Reworking a nanobody against an Amycolatopsis glyoxalase

The surface that the binder covers on this glyoxalase, an enzyme from Amycolatopsis, is a mixed one. An exposed strand offers greasy side chains alongside a positive charge, with a negative charge on another strand nearby. Around them lie a helix carrying an acidic residue, the greasy and basic face of a second helix near the end of the chain, and a short loop. The sequence shown may be one domain of the enzyme.

Target sequence: MTILKTYARLWADDLDGTLPVLRELTGEEPHLRLAFERVELGAIGDFLVIAGPAAERAKYAHASATVLVDDLDEAEATLEASGATITTAKTAGPTGRFLYARHAGGAEAEYVEWTPDLVRRILG

The binder is a nanobody, a single antibody domain that makes contact mostly through its three variable loops, CDR1, CDR2 and CDR3. Both sequences are numbered straight along the chain.

Starting binder sequence: QVQLVESGGGLVQTGDSLRLSCAASGRISGLYGLGWFRQAPGKERELVAAIMGISGSAYYADFAKGRFTISRDNAKNMLYLRMSSLKPEDTAVYYCAAVEIIFNGYDEEDFDYWGQGTQVTVSS

On the target, the strand runs through His31, Leu32, Arg33, Leu34 and Ala35, and the nearby acid is Glu40. Leu15 and Asp16 are on the first helix, Leu118, Arg121 and Ile122 on the second, and Pro94 and Thr95 in the loop. Everything below, structures and rankings alike, is computed from predicted complexes; nothing has been measured. Each design is compared with the parent, the best design so far. The first parent is the starting binder, whose placement on the target the model cannot settle.

The first design makes the swap Tyr32→Trp, in CDR1, and ranks worse than the parent. Neither version has a dependable placement, so contacts cannot explain the result. Tryptophan keeps an aromatic ring but is bulkier than tyrosine, and that extra size may be what fits poorly. Tyr32 stays.

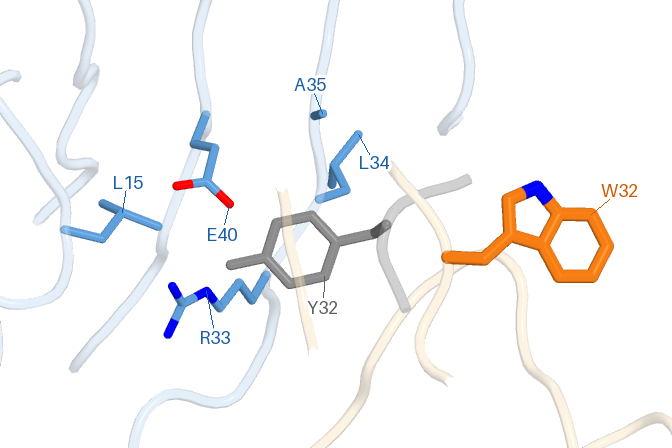
Tyr32→Trp, with the old side chain in gray, the new one in orange and the target's Leu15, Arg33, Leu34, Ala35 and Glu40 in blue. Only one of the repeated predictions is pictured each time, with dashes for its possible hydrogen bonds; a bond that most other predictions lack is treated as absent in the text.

Next come two swaps together, Tyr32→Asp in CDR1 and Phe103→Leu in CDR3. The pair scores below the parent, again without a trustworthy pose on either side. Aspartate trades a large ring for a small negative charge, which is a plausible handicap near Glu40, but the pair cannot show which swap is responsible. Neither is kept.

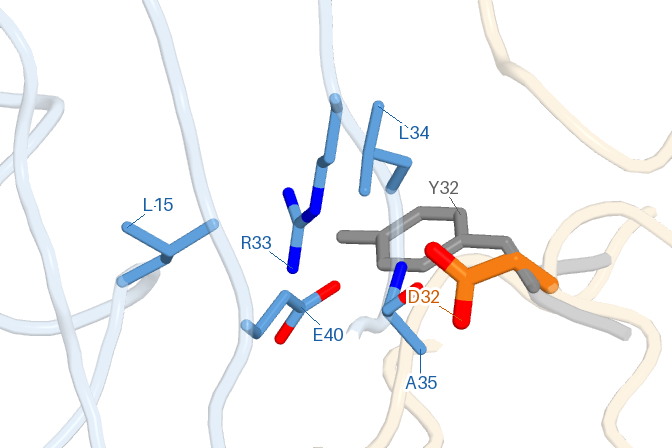
Tyr32→Asp, from the design that also carries Phe103→Leu, near the target's Leu15, Arg33, Leu34, Ala35 and Glu40.

With Tyr32→Lys, the modelled interface deteriorates relative to the parent. The model still gives no reliable contacts for either residue. Lysine has a long, flexible, positively charged chain where tyrosine has a ring, and the loss of aromatic surface may be what counts. The parent is unchanged.

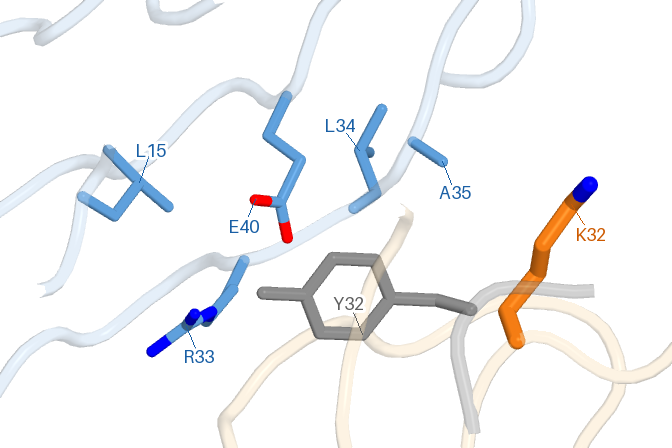
Tyr32→Lys, near the target's Leu15, Arg33, Leu34, Ala35 and Glu40.

Tyr32→Asp is then made on its own, and it too ranks worse than the parent. The pose remains uncertain, but the comparison is useful: aspartate at this position is unfavorable in the predictions even without a change at 103. The earlier pair therefore says little about leucine at 103. Tyr32 is retained.

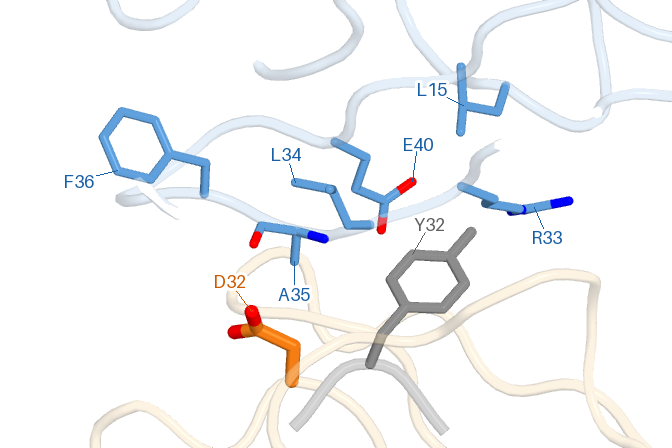
Tyr32→Asp as a single swap, near the target's Leu15, Arg33, Leu34, Ala35, Phe36 and Glu40.

Phe103→Leu, in CDR3, is now tested alone, and this design ranks better than the parent. The phenylalanine had no settled contacts to compare. The leucine rests against the target's Leu118, Arg121 and Ile122, on the second helix. A compact, greasy side chain probably suits that largely greasy patch. Leu103 is carried forward into the new parent.

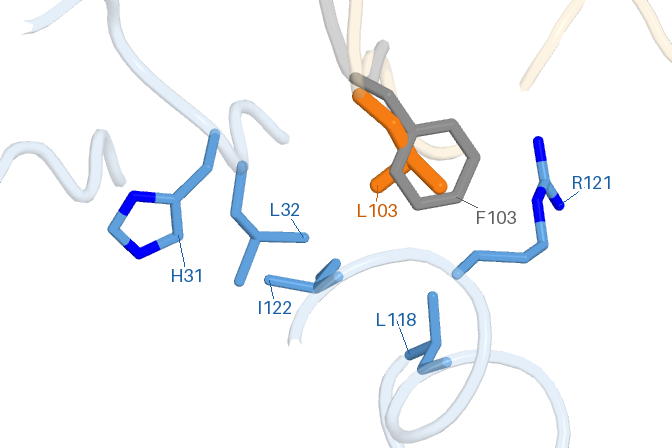
Phe103→Leu, near the target's His31, Leu32, Leu118, Arg121 and Ile122.

In CDR2, Ser57→Asn leaves the ranking about where it was. The parent's serine hydrogen-bonds to the target's Asp16, and the asparagine does the same. Both side chains are polar and uncharged, so it is reasonable that one stands in for the other. With no gain to bank, Ser57 stays.

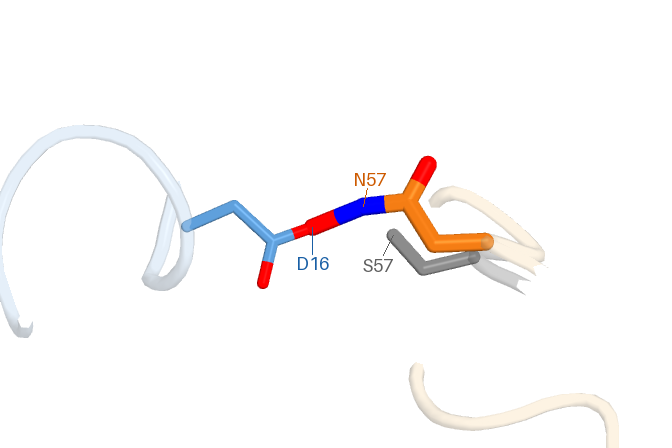
Ser57→Asn, near the target's Asp16.

The swap Asn104→Met, in CDR3, scores below the parent. Asn104 has only a slight contact with the target's Arg33, while the methionine version has no pose firm enough to read. So little contact was there to lose that it hardly accounts for the drop; a greasy side chain without a greasy partner is one possible reason. Asn104 remains.

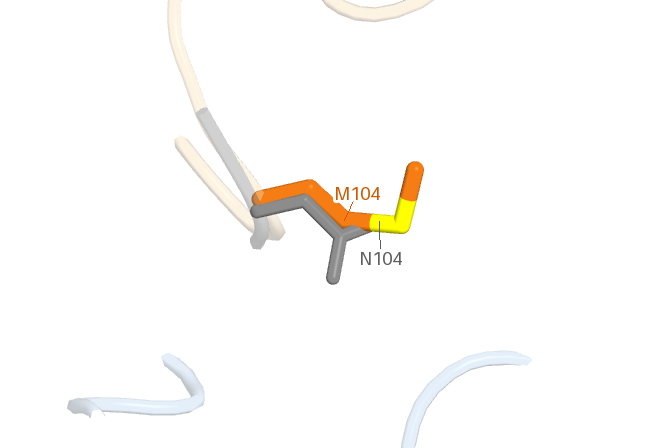
Asn104→Met, with no target residue close enough to be drawn.

Two swaps are combined here, Tyr32→Arg in CDR1 and Leu103→Trp in CDR3, and the design ranks far worse than the parent. In the parent, Tyr32 lies against the target's Arg33, Leu34, Ala35 and Glu40 and hydrogen-bonds to Glu40, while Leu103 covers Leu118, Arg121 and Ile122. No dependable contacts remain for either replacement. Arginine's positive charge close to Arg33 may hurt, but the two swaps cannot be told apart. Both are dropped.

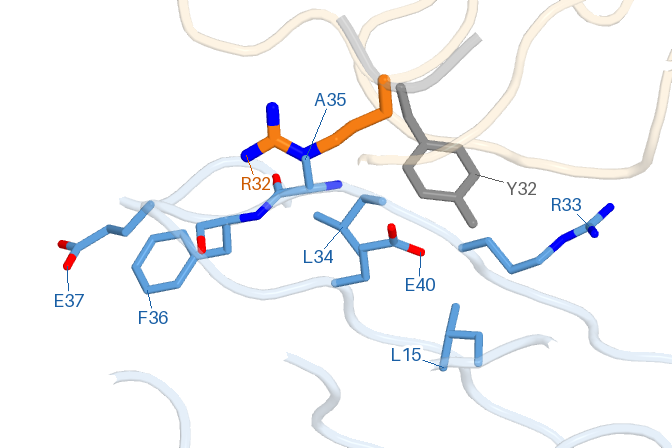
Tyr32→Arg, from the design that also carries Leu103→Trp, laid onto the earlier design's pose near the target's Leu15, Arg33, Leu34, Ala35, Phe36, Glu37 and Glu40.

Another pair, Ser55→Asn in CDR2 and Asn104→Glu in CDR3, comes out level with the parent. Ser55 gives a hydrogen bond from its backbone to the target's Glu40, and Asn55 keeps only a light touch there. Glu104 could in principle pair with the positive Arg33, yet it holds no lasting contact. The contacts do not explain why the lost hydrogen bond costs nothing. The parent stays as it was.

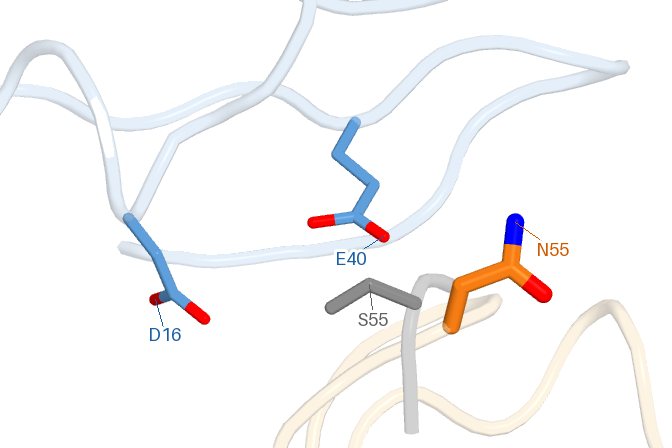
Ser55→Asn, from the design that also carries Asn104→Glu, near the target's Asp16 and Glu40.

Made alone, Ser55→Asn also ranks about the same as the parent. The backbone hydrogen bond to Glu40 is again missing, replaced by slight contacts with the target's Asp14 and Glu40. Asparagine is still small, polar and uncharged, which may be why it is tolerated. Ser55 is kept, since nothing is gained by replacing it.

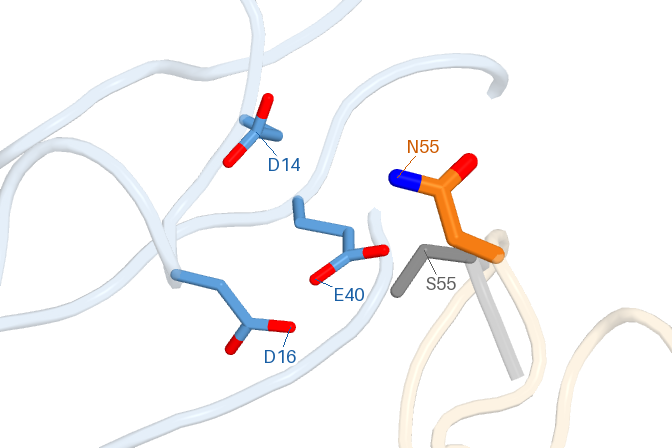
Ser55→Asn as a single swap, near the target's Asp14, Asp16 and Glu40.

Ile102→Tyr, in CDR3, ranks far better than the parent. Both residues join their backbone to that of the target's Arg33 by a hydrogen bond, and both side chains lie against Arg33. Elsewhere, Ser55 gains a hydrogen bond to Asp16 and Ile101 reaches Thr95, while Tyr32 loses its hydrogen bond to Glu40 and its contact with Ala35, and Ile54 leaves Val39. Tyrosine's broad aromatic ring probably covers arginine better than isoleucine does, though the contacts alone do not account for so large a gain. Tyr102 joins Leu103 in the new parent.

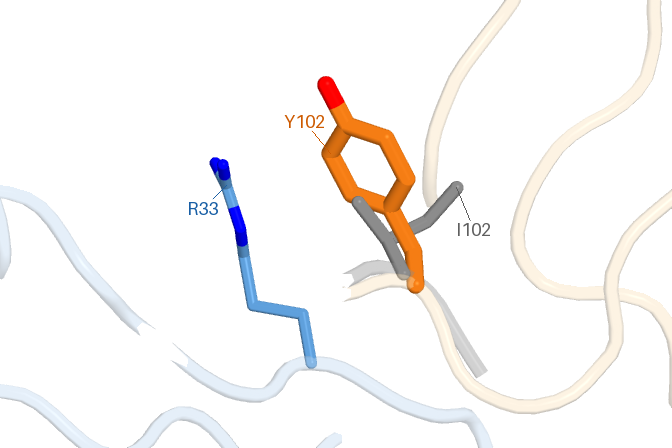
Ile102→Tyr, near the target's Arg33.

Gly53→Arg in CDR2 and Leu103→Phe in CDR3 are made together, and the modelled interface deteriorates. Gly53 brushes the target's Glu40; Arg53 only brushes Ala35 and forms no salt bridge with that acid. Phe103 stays on the second helix, touching Leu118, Arg121 and Ile122, but gives up Leu103's contact with Leu32. The binder's Asp110 gains a salt bridge with Arg121 and Ser55 gains hydrogen bonds to Glu40, while Ser55 loses Asp16, Ile54 its backbone hydrogen bond to Glu40, and Ile101 its hold on Thr95. Phenylalanine's bulk may disturb the fit, but the arginine could equally be at fault. The parent keeps Gly53 and Leu103.

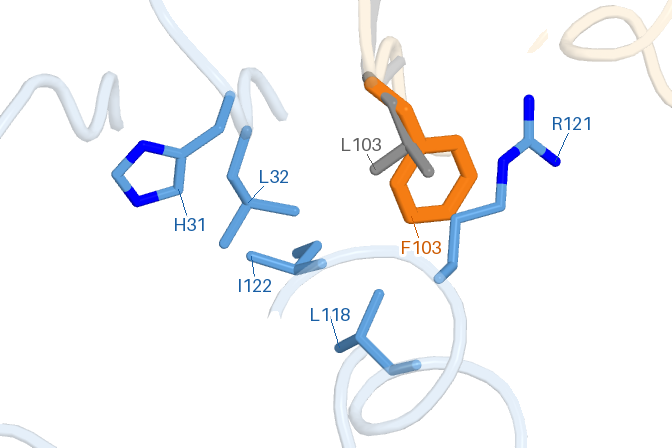
Leu103→Phe, from the design that also carries Gly53→Arg, near the target's His31, Leu32, Leu118, Arg121 and Ile122.

Ser55→Asp, in CDR2, ranks worse than the parent. The serine's hydrogen bond to the target's Asp16 disappears, and the aspartate makes only a glancing contact with Glu40. A negative side chain placed near two acids is probably repelled by them. Ser55 is retained.

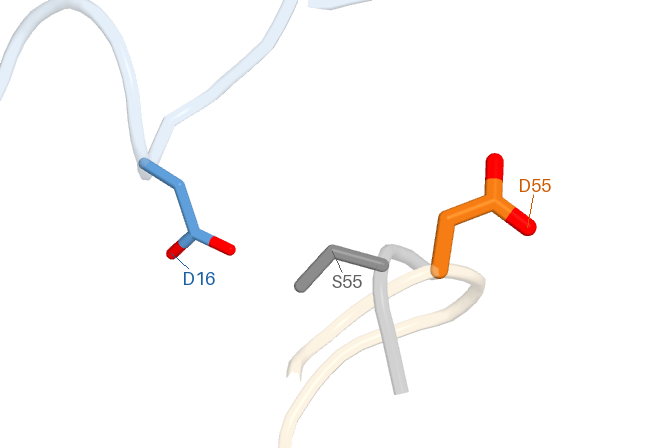
Ser55→Asp, near the target's Asp16.

The swap Asn104→Lys, in CDR3, also scores below its parent. Asn104 lightly touches the target's Glu29, Pro30 and Arg33, whereas the lysine finds no stable contact. Its positive charge is likely to be unwelcome beside Arg33, and the nearby Glu29 does not hold it in place. Asn104 stays.

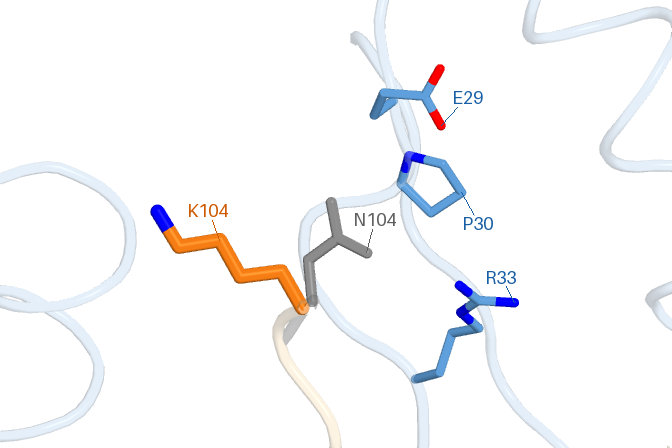
Asn104→Lys, near the target's Glu29, Pro30 and Arg33.

Tyr32→Phe in CDR1 and Asn104→Gly in CDR3 are made in one design, which ranks better than the parent. Phe32 covers the same target residues as Tyr32 did: Leu15, Arg33, Leu34 and Glu40. The tyrosine had no hydrogen bond here, so its hydroxyl was probably of little use. Gly104 keeps only a light touch on Arg33, and Leu103 now reaches Leu118. The gain cannot be divided between the swaps, and both enter the new parent.

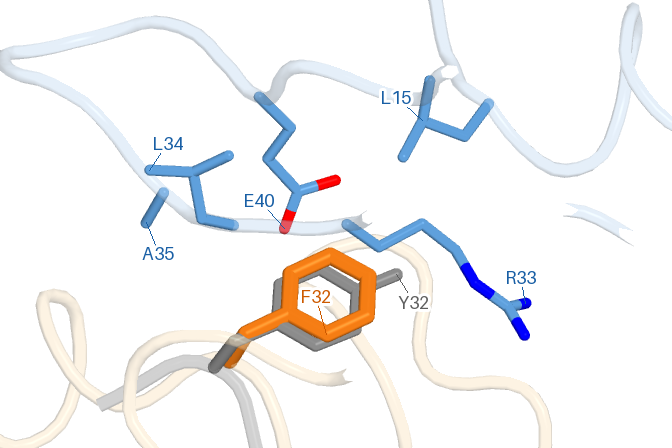
Tyr32→Phe, from the design that also carries Asn104→Gly, near the target's Leu15, Arg33, Leu34, Ala35 and Glu40.

Tyr102→Leu, in CDR3, ranks worse than the parent. Leucine keeps both the backbone hydrogen bond with the target's Arg33 and some packing against it. Ile54 regains Val39 and Gly104 adds a backbone hydrogen bond to Arg33, but Ser55 loses Asp16 and Ile101 loses Pro94 and Thr95. Leucine is greasy but has no ring to lay against arginine, which may be the shortfall. Tyr102 remains.

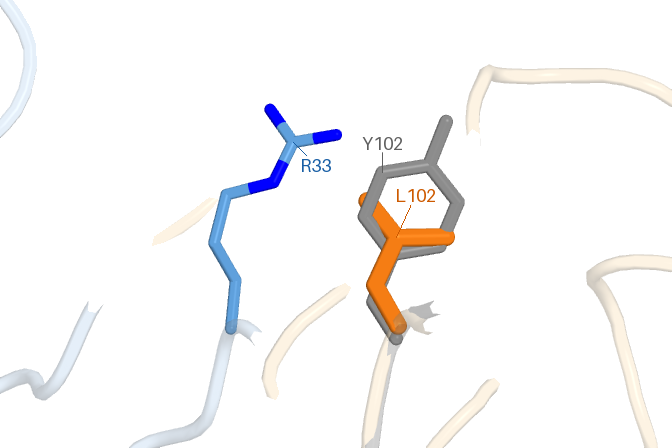
Tyr102→Leu, near the target's Arg33.

With Tyr102→Ser, the design again scores below the parent. The backbone hydrogen bond with Arg33 survives, but the side-chain packing does not. Ile101 also comes away from the target's Thr95 and Leu118, and Leu103 from Leu32. Serine is probably too small to cover Arg33, and the backbone link alone does not make up for it. Tyr102 is kept.

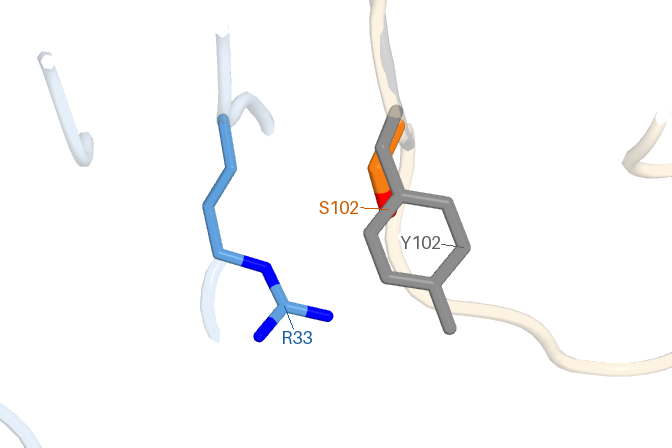
Tyr102→Ser, near the target's Arg33.

Ser57→Arg, in CDR2, ranks level with the parent. The serine's hydrogen bond to the target's Asp16 becomes a salt bridge, a natural match of opposite charges. At the same time Ile101 loses its contacts with Pro94 and Leu118, which may cancel the benefit. Ser57 stays.

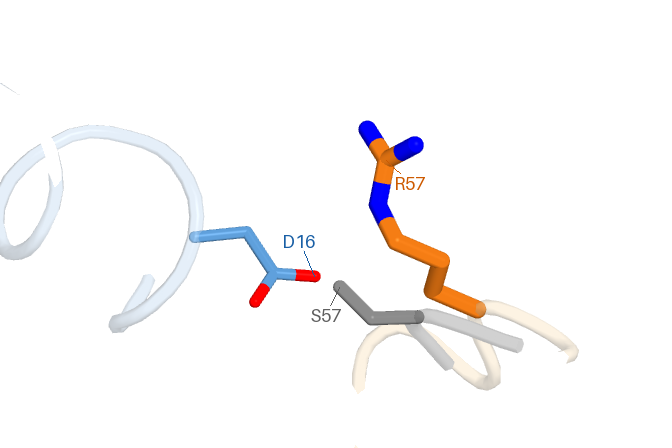
Ser57→Arg, near the target's Asp16.

The best design overall is therefore the parent carrying Phe32, Tyr102, Leu103 and Gly104. It ranks far better than the starting binder, and its predicted placement is now confident.

Best binder sequence: QVQLVESGGGLVQTGDSLRLSCAASGRISGLFGLGWFRQAPGKERELVAAIMGISGSAYYADFAKGRFTISRDNAKNMLYLRMSSLKPEDTAVYYCAAVEIYLGGYDEEDFDYWGQGTQVTVSS

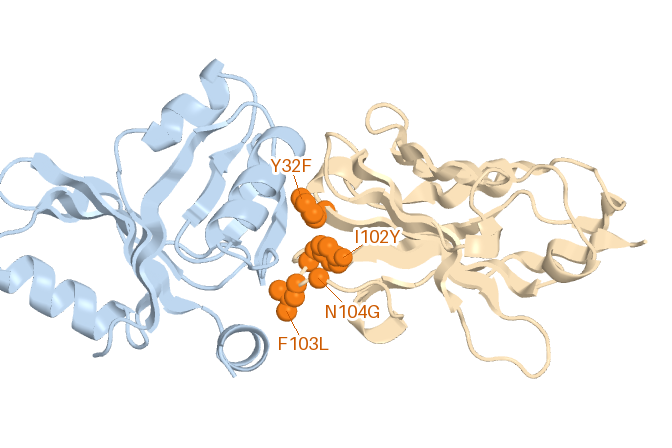
The whole complex, with the target in pale blue, the binder in pale orange and the side chains that differ from the start as orange spheres.

What the predictions favor is a binder that spreads greasy and aromatic surface over the strand and the second helix, with small polar groups facing the acids. Position 102 matters most clearly: it wants tyrosine over the target's Arg33, since isoleucine, leucine and serine all rank lower despite keeping the backbone hydrogen bond. Position 103 wants leucine against Leu32, Leu118, Arg121 and Ile122. Phenylalanine was inferior in the starting binder, while its later return and the tryptophan were tested only alongside other swaps.

Position 32 wants a flat ring of moderate size over Leu15, Arg33, Leu34 and Glu40. Phenylalanine serves there, though its benefit is not separated from that of Gly104; tryptophan, lysine and aspartate are disfavored, and arginine did badly in a pair. Position 104 has little to hold, so methionine and lysine are best avoided, and glycine is acceptable at least together with Phe32.

In CDR2, positions 55 and 57 face Asp16. Serine or asparagine is suitable at both, arginine is tolerated at 57, and aspartate should be kept away from 55. Ile54 and Ile101, never varied here, add contacts with Glu40 and with Leu34, Pro94, Thr95 and Leu118 respectively, so they are sensible residues to leave alone.